Minibinder mutations against a bacterial adenine-specific DNA methyltransferase

The target is a bacterial site-specific DNA-methyltransferase (adenine-specific).

Target sequence: MAKSLSPLRYPGGKSKIYEKVRNLIVANGYEGRTYVEPFAGGFGIGISLLCEGVVKAAILNDYDSHIYHFWYSVLNDTDNLLRLISDTPITIEERERQKLNYRDTDADTLSDGFATLFLNRVNFSGVIKGGPIGGLAQTGTYKVDCRFNKADISSKIETIAKLKSKIKLYNKDAGYLIKMNLMKMKARMFLNIDPPYVIKGSQLYTNFFTEGDHLNLQRVIVKHLDAEFPWIITYDDCLLVRDLYRRFHMEEYGITHNVGGSLQGKEIVITNLPIDRFKW

Starting binder: MTRKEVEEGIEGFTRDEKIEEVEYAIEEFEDQLEYDKKLSEHMKKAIRASIKTLKKILKELEAQ

Modelled complex:
């Protein structure tokens, strides 16, 4: 199913990954485990797993406080968020006001969360630093509001708000979450770990990782998770990742051309599952 | 979408960032063609033209 259940536009072809994750969970009998996304972003996979009843609980973490404030508002200030969606005109002038709200470090949770949704829906590809859909002149067929369907977004938010009792939301560094929160819980877990990409990583997102950050994450995963819980990690295929995780099973996916023998642009999945239990 | 509209949307990005954003925009339009059952033929034509423009820009970015 290609239709996203998330109110946020979030890149990465998540519909194809959803089926792979769901099939791994079902084939290995992980339905009773808590599903964990340390780098959740748009929460699309976790929301879909909950809505389809594949998992009974999810832990969703994002280091980006703007993303966290949006999800906090969805779960904890739902009616006011829905009123803002209903009442706010989707215009270039409003986009300028919402950019100010997004940048305002004193904005309350709801104001920042709504600004995050607004810019995600009106910017070119959902990137906060991006320009508006349809350009500044707004003379083309696709105007700034073309990705902001108020009824559709509101319906998704209402559905997700009903799942509040099944979702635990965090705003932490992923390594800290693992060491200080997950290891102290009594729940059995399955982790889907989708860090910022190494080669394609960018300063467009507040969760940008240096090479040192990728190394520190690997150390945390190996030290704390590997003996305790099944996990997968997805990355862009590069030498750093292959070296960091060389002792684990890994598979290329998202078929790439072998022109020039490049490893760039390929996707790789890494897992601590036994090879005979891992079908990707 | 015109080239100018796309260029304004990705202004100030690095080459690799521009590639990612253009790829996502193509994906969104392709999903719309596949799953939005209310599209008129006029709108389908406009979406296909937008995808064509985006793919041309993507090729240019990838060639850099």
């Amino acid at each position: 199913m290609a239709k996203s259940l998330s109110p946020l536009r979030y890149p990465g072809g998540k519909s194809k990954i959803y089926e792979k994750v769901r099939n791994l969970i079902v084939a290995n009998g992980y339905e009773g485990r808590t599903y964990v996304e340390p780098f959740a972003g748009g929460f699309g996979i976790g929301i879909s797993l909950l809505c389809e009843g594949v998992v009974k609980a999810a832990i969703l973490n994002d280091y980006d406080s703007h993303i966290y404030h949006f999800w906090y508002s969805v779960l904890n200030d739902t009616d006011n968020l829905l009123r803002l969606i209903s009442d706010t005109p989707i215009t270039i002038e409003e986009r300028e006001r919402q950019k100010l709200n997004y940048r305002d470090t004193d904005a309350d949770t709801l104001s920042d969360g709504f600004a995050t949704l607004f810019l995600n829906r009106v910017n070119f590809s959902g990137v906060i630093k991006g320009g508006p859909i349809g350009g500044l002149a707004q003379t083309g067929t696709y105007k700034v509001d073309c990705r902001f369907n108020k009824a559709d977004i509101s319906s998704k938010i209402e559905t997700i708000a009903k799942l509040k009792s099944k979702i635990k939301l965090y705003n932490k560094d992923a390594g800290y979450l693992i060491k200080m929160n997950l290891m102290k819980m009594k729940a059995r877990m399955f982790l889907n770990i989708d860090p910022p990409y190494v080669i394609k990583g960018s300063q467009l997102y507040t969760n940008f990782f240096t090479e040192g950050d990728h190394l520190n994450l690997q150390r945390v995963i190996v030290k704390h998770l590997d003996a305790e819980f099944p996990w997968i990690i997805t990355y862009d295929d590069c030498l750093l990742v292959r070296d960091l995780y060389r002792r684990f099973h890994m598979e290329e996916y998202g078929i790439t051309h072998n022109v020039g023998g490049s490893l760039q642009g390929k996707e790789i999945v890494i897992t601590n599952l036994p090879i005979d239990r891992f079908k990707w | 979408m015109t080239r100018k509209e796309v260029e304004e949307g990705i202004e100030g990005f690095t080459r690799d960032e521009k590639i990612e954003e253009v790829e996502y925009a193509i994906e969104e339009f392709e999903d719309q063609l596949e799953y939005d059952k209310k599209l008129s033929e006029h709108m389908k034509k406009a979406i296909r033209a937008s995808i064509k423009t985006l793919k041309k820009i993507l090729k240019e970015l990838e060639a850099q």

All structures and binding effects here are computed predictions, not experimental measurements.

Mutant 1. The mutation is Met1 to Ala, at the binder's N-terminus, where the methionine rests against target Phe124. Computed binding goes down sharply, and the starting binder remains the working design. The mutant cannot be placed reliably on the target. Alanine is probably too short to cover the aromatic ring as methionine does.

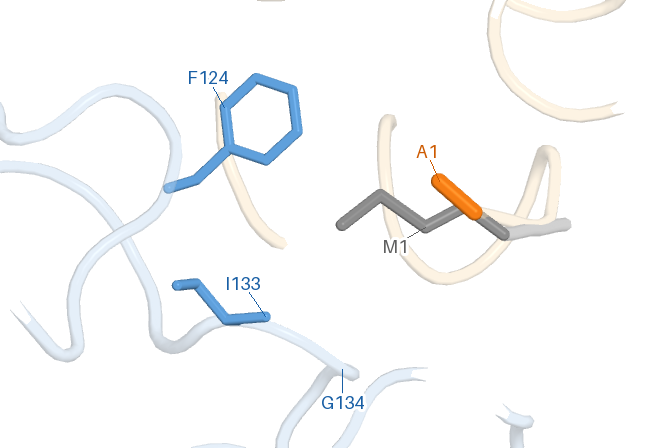
Binder Met1 to Ala near target Phe124, Ile133 and Gly134, with the old side chain gray, the new one orange and target residues blue. Each close-up shows one of several predicted models, with close polar atoms joined by dashes; the discussion ignores those that don't recur across predictions.

Mutant 2. Glu5 to Gln alters a helix 1 residue that lies against target Gly134 and hydrogen-bonds to the backbone of target Gly140. The mutant ranks worse than the working design and is dropped. No dependable bound structure emerges. Since the two side chains are similar in size, the charged carboxylate may be the better partner for this stretch of target backbone.

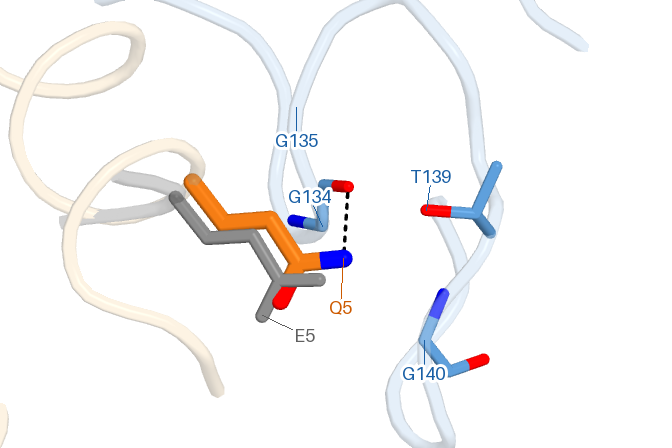
Binder Glu5 to Gln, with target Gly134, Gly135, Thr139 and Gly140.

Mutant 3. Glu28 to Asp shortens the helix 2 side chain that forms salt bridges with target Arg9 and Arg147. Predicted affinity decreases greatly, so Glu28 stays. The mutant's position on the target is uncertain. Aspartate keeps the charge but is one methylene shorter, which suggests that reach matters here.

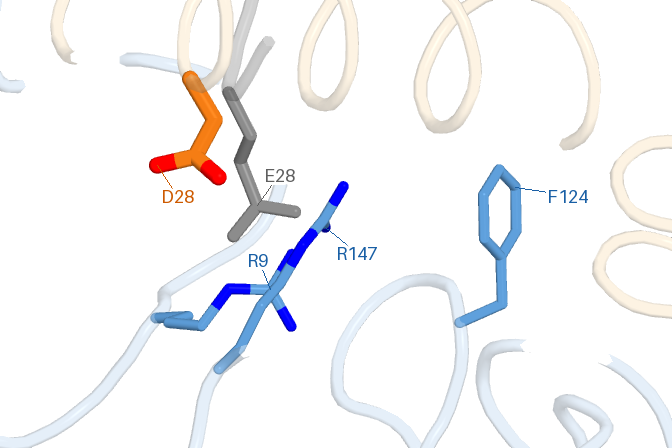
Binder Glu28 to Asp, with target Arg9, Phe124 and Arg147.

Mutant 4. Glu20 to Tyr replaces a helix 2 residue that only grazes target Lys200. The modelled interface improves, and this becomes the working design. Tyr20 sits against target Pro11 and Lys200. An aromatic ring can cover a proline ring and the hydrocarbon part of a lysine, so the gain likely comes from burying more nonpolar surface.

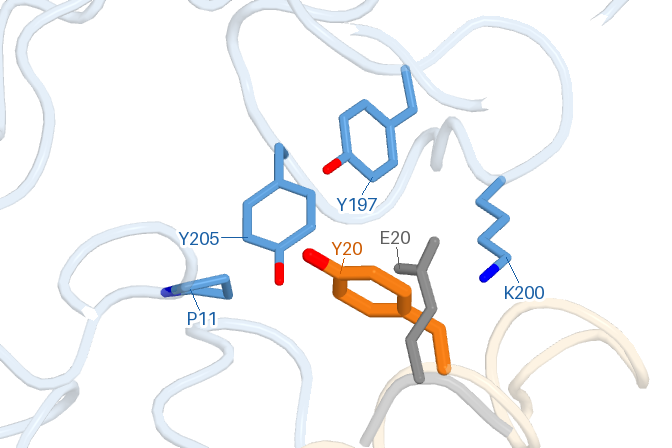
Binder Glu20 to Tyr, with target Pro11, Tyr197, Lys200 and Tyr205.

Mutant 5. Glu28 to Leu puts a hydrophobic side chain where the working design has a salt bridge to target Arg9. It scores far below the working design and is discarded. There is no trustworthy complex to inspect, but leucine presumably leaves the arginine without a charged partner.

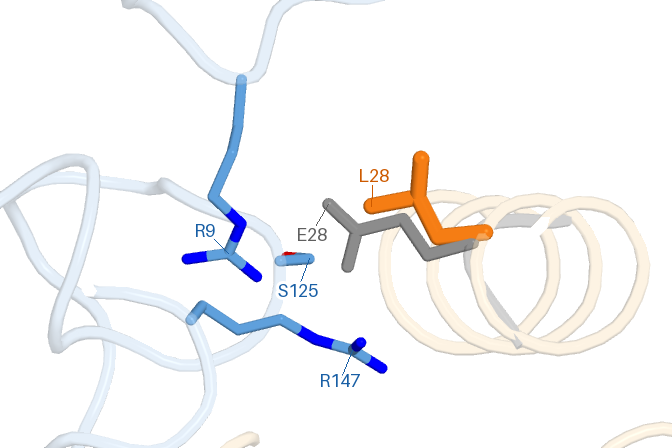
Binder Glu28 to Leu, overlaid on the earlier design's pose, with target Arg9, Ser125 and Arg147.

Mutant 6. Tyr35 to Ser removes a helix 2 ring that touches the target's own Met1 and Ala2. Computed binding is essentially unchanged, and the working design keeps Tyr35. Serine contacts target Lys3 and hydrogen-bonds to it, while binder Tyr20 loses its contact with target Lys200. These gains and losses may roughly cancel.

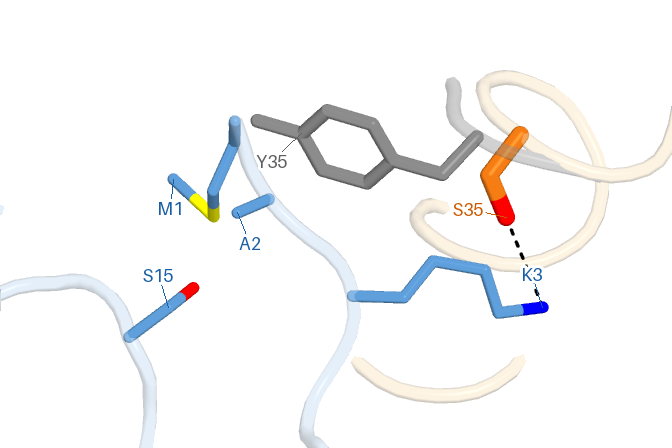
Binder Tyr35 to Ser, with target Met1, Ala2, Lys3 and Ser15.

Mutant 7. Glu17 to Asn changes a helix 2 residue that hydrogen-bonds to target Ser202 and leans on target Leu204. Predicted affinity decreases, and the mutation is left behind. Asn17 hydrogen-bonds to the backbone of target Gly201 and Ser202 and to target Gln203, while still touching Leu204. Binder Thr14 and Glu21 also pick up contacts nearby. These additions do not explain the decline, though new hydrogen bonds may fail to repay the cost of stripping water from polar groups.

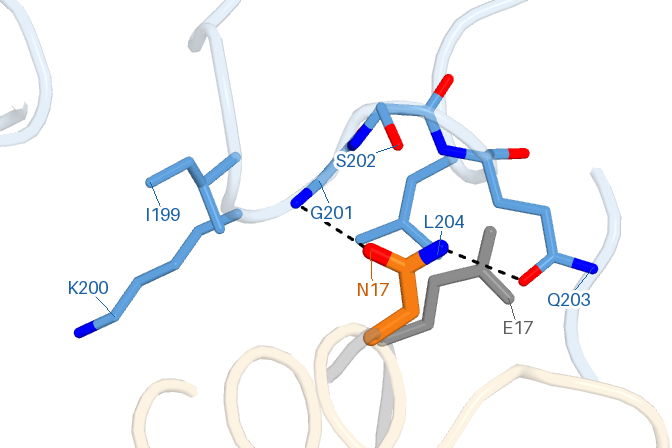
Binder Glu17 to Asn, with target residues Ile199 through Leu204.

Mutant 8. Ile47 to Ala trims a helix 3 residue whose link to the target is a backbone hydrogen bond with Tyr142. Computed binding goes up substantially, and Ala47 joins Tyr20 in the working design. The hydrogen bond persists, binder Met43 now reaches target Thr141, and binder Glu5 reaches target Gly135. Alanine makes no new contact itself, so it may help by letting the binder settle closer, or by favoring the helix more than branched isoleucine does.

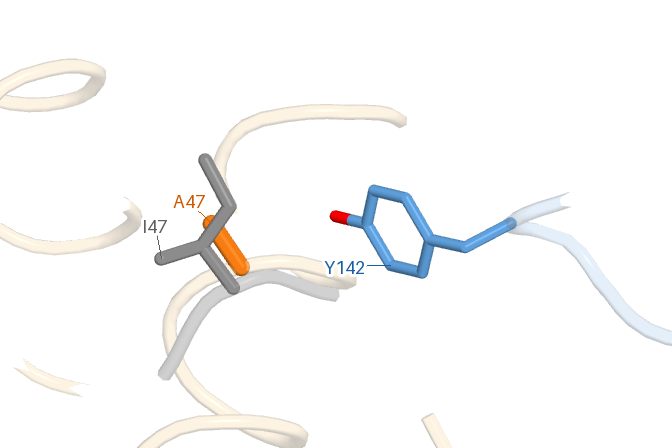
Binder Ile47 to Ala, with target Tyr142.

Mutant 9. Glu5 to Phe introduces a ring where the glutamate lies along target Gly134 and Gly135. The modelled interface deteriorates badly, so Glu5 is retained. Phe5 touches target Gly134 and Gly140, but binder Glu8 loses its packing against target Leu136. Binder Glu21 parts from target Phe124 and exchanges one hydrogen bond to target Ser125 for another. Taken with the glutamine result, this suggests a preference for glutamate, with the ring's bulk perhaps adding a further penalty.

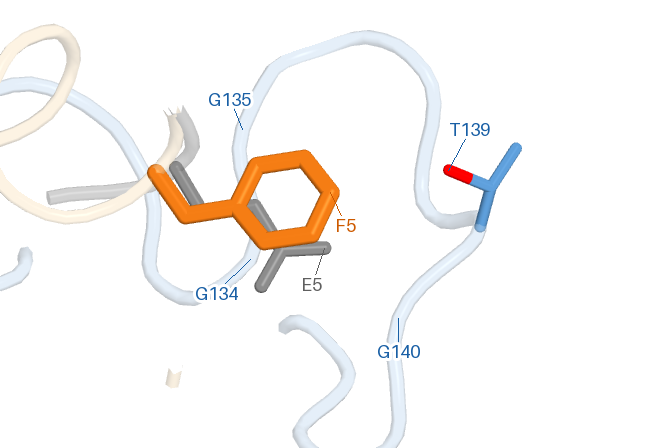
Binder Glu5 to Phe, with target Gly134, Gly135, Thr139 and Gly140.

Mutant 10. Glu28 to Tyr replaces the acid now paired with both target Arg9 and Arg147. The mutant ranks far worse and is set aside. Tyrosine lies against Arg147, but both salt bridges vanish, and binder Phe13, Tyr20 and Glu21 each lose some packing. Alongside aspartate and leucine, this implies that the position needs both negative charge and length.

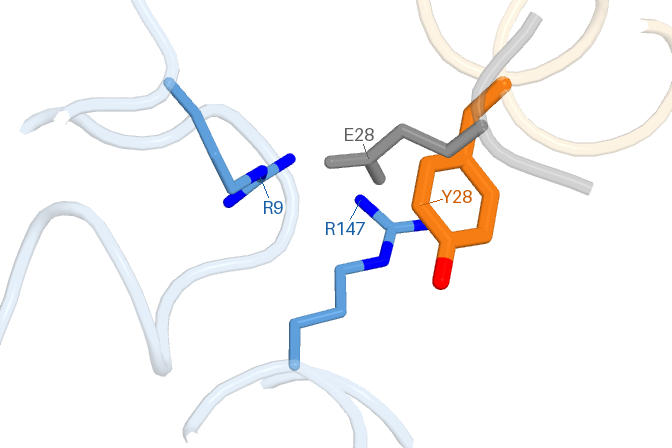
Binder Glu28 to Tyr, with target Arg9 and Arg147.

Mutant 11. Gly9 to Trp adds a side chain where the backbone of helix 1 hydrogen-bonds to the backbone of target Gly131. A large decrease in predicted affinity follows, and Gly9 stays. The prediction settles on no reliable binding arrangement. Two backbones this close probably leave no room for tryptophan.

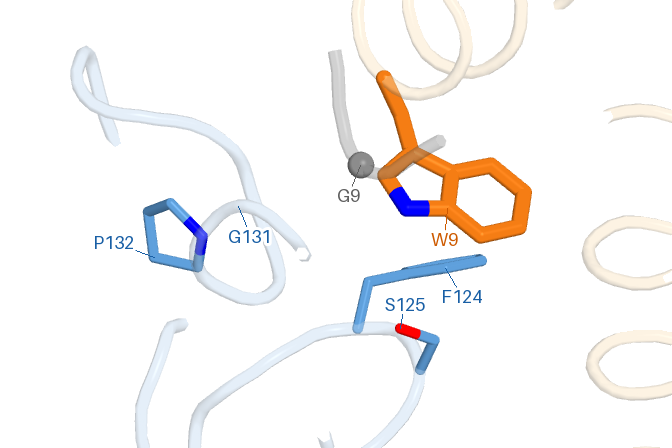
Binder Gly9 to Trp, with target Phe124, Ser125, Gly131 and Pro132.

Mutant 12. Tyr24 to Met swaps a helix 2 residue that contacts target Arg9, Tyr10, Pro11 and Ser125 and hydrogen-bonds to the Tyr10 backbone. The mutant scores about level with the working design, which keeps Tyr24. Methionine touches target Pro11 and Gly12. Binder Glu17 and Glu21 gain hydrogen bonds to target Ser202 and Tyr205, respectively, while binder Tyr20 and Glu21 lose some packing. A flexible nonpolar chain, helped by these adjustments, can apparently stand in for the ring.

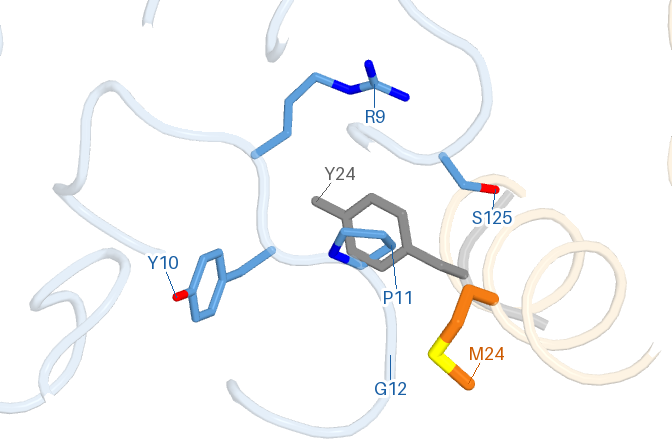
Binder Tyr24 to Met, with target Arg9, Tyr10, Pro11, Gly12 and Ser125.

Mutant 13. Glu21 to Ala shrinks a helix 2 residue that sits against target Phe124, Ser125 and Val127, with a backbone hydrogen bond to Ser125. Predicted affinity increases greatly, and the working design takes on Ala21. Alanine preserves the Phe124 contact and the hydrogen bond. Binder Tyr20 gains contact with target Tyr205, although binder Glu5 and Glu8 lose packing against target Gly135 and Leu136, respectively. The likely benefit is that a long, charged side chain no longer crowds a largely hydrophobic patch.

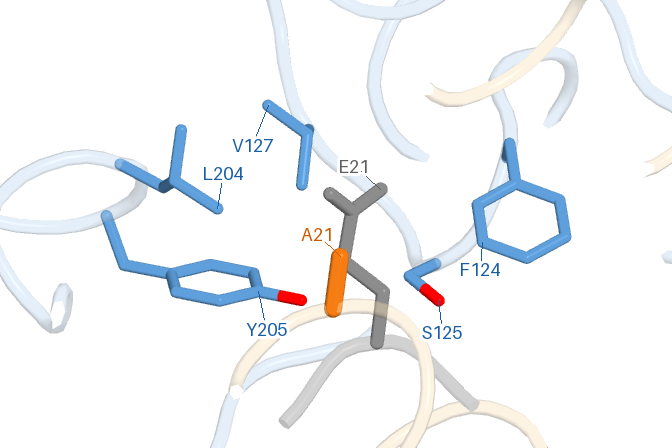
Binder Glu21 to Ala, with target Phe124, Ser125, Val127, Leu204 and Tyr205.

Mutant 14. Glu23 to Ser changes a helix 2 residue in only glancing contact with target Lys200. Computed binding holds about steady, and the mutation is not carried forward. Serine finds no lasting partner on the target, so this position probably contributes little.

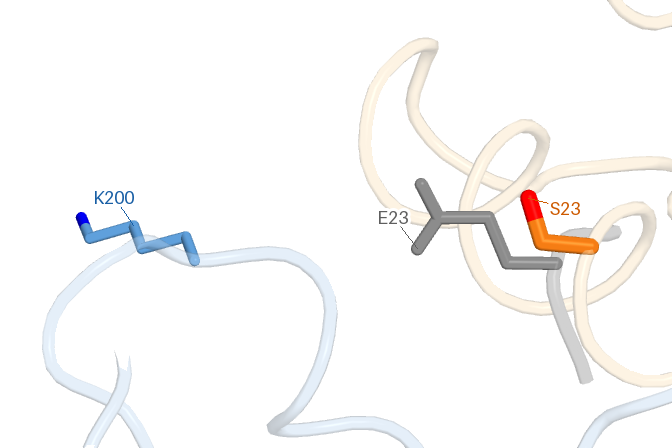
Binder Glu23 to Ser, with target Lys200.

The best design overall combines Glu20 to Tyr, Glu21 to Ala and Ile47 to Ala. It ranks far better than the start, and its interface is predicted with confidence.

Final binder: MTRKEVEEGIEGFTRDEKIYAVEYAIEEFEDQLEYDKKLSEHMKKAARASIKTLKKILKELEAQ

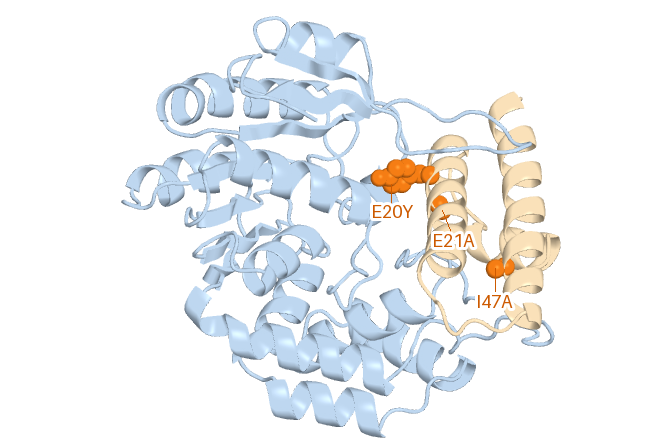
The whole final complex, with the target pale blue, the binder pale orange and the side chains that differ from the start as orange spheres.

The predictions favor a binder that surrounds target Phe124 with nonpolar side chains, here Met1, Val6, Ile10, Ala21, Ala25 and Leu54. Binder position 1 does better with methionine's length, whereas position 21 does better small and uncharged. Target Tyr142 is covered by binder Met1, Phe29, Met43 and Ala46, with alanine preferred to isoleucine at neighboring position 47. Around target Pro11, the models favor an aromatic ring at binder position 20 and accept tyrosine or methionine at 24.

Among the binder's polar positions, the predictions strongly favor glutamate at 28, where it reaches target Arg9 and Arg147. Glutamate is also preferred at 5, beside target Gly134, and at 17, which pairs with target Lys129 in the final model. Binder positions 23 and 35 tolerate serine. The changes to avoid, for predicted affinity, are shortening or neutralizing the acid at 28, truncating Met1, and placing a bulky ring at 5 or 9, where helix 1 runs close to the target's glycine-rich loop.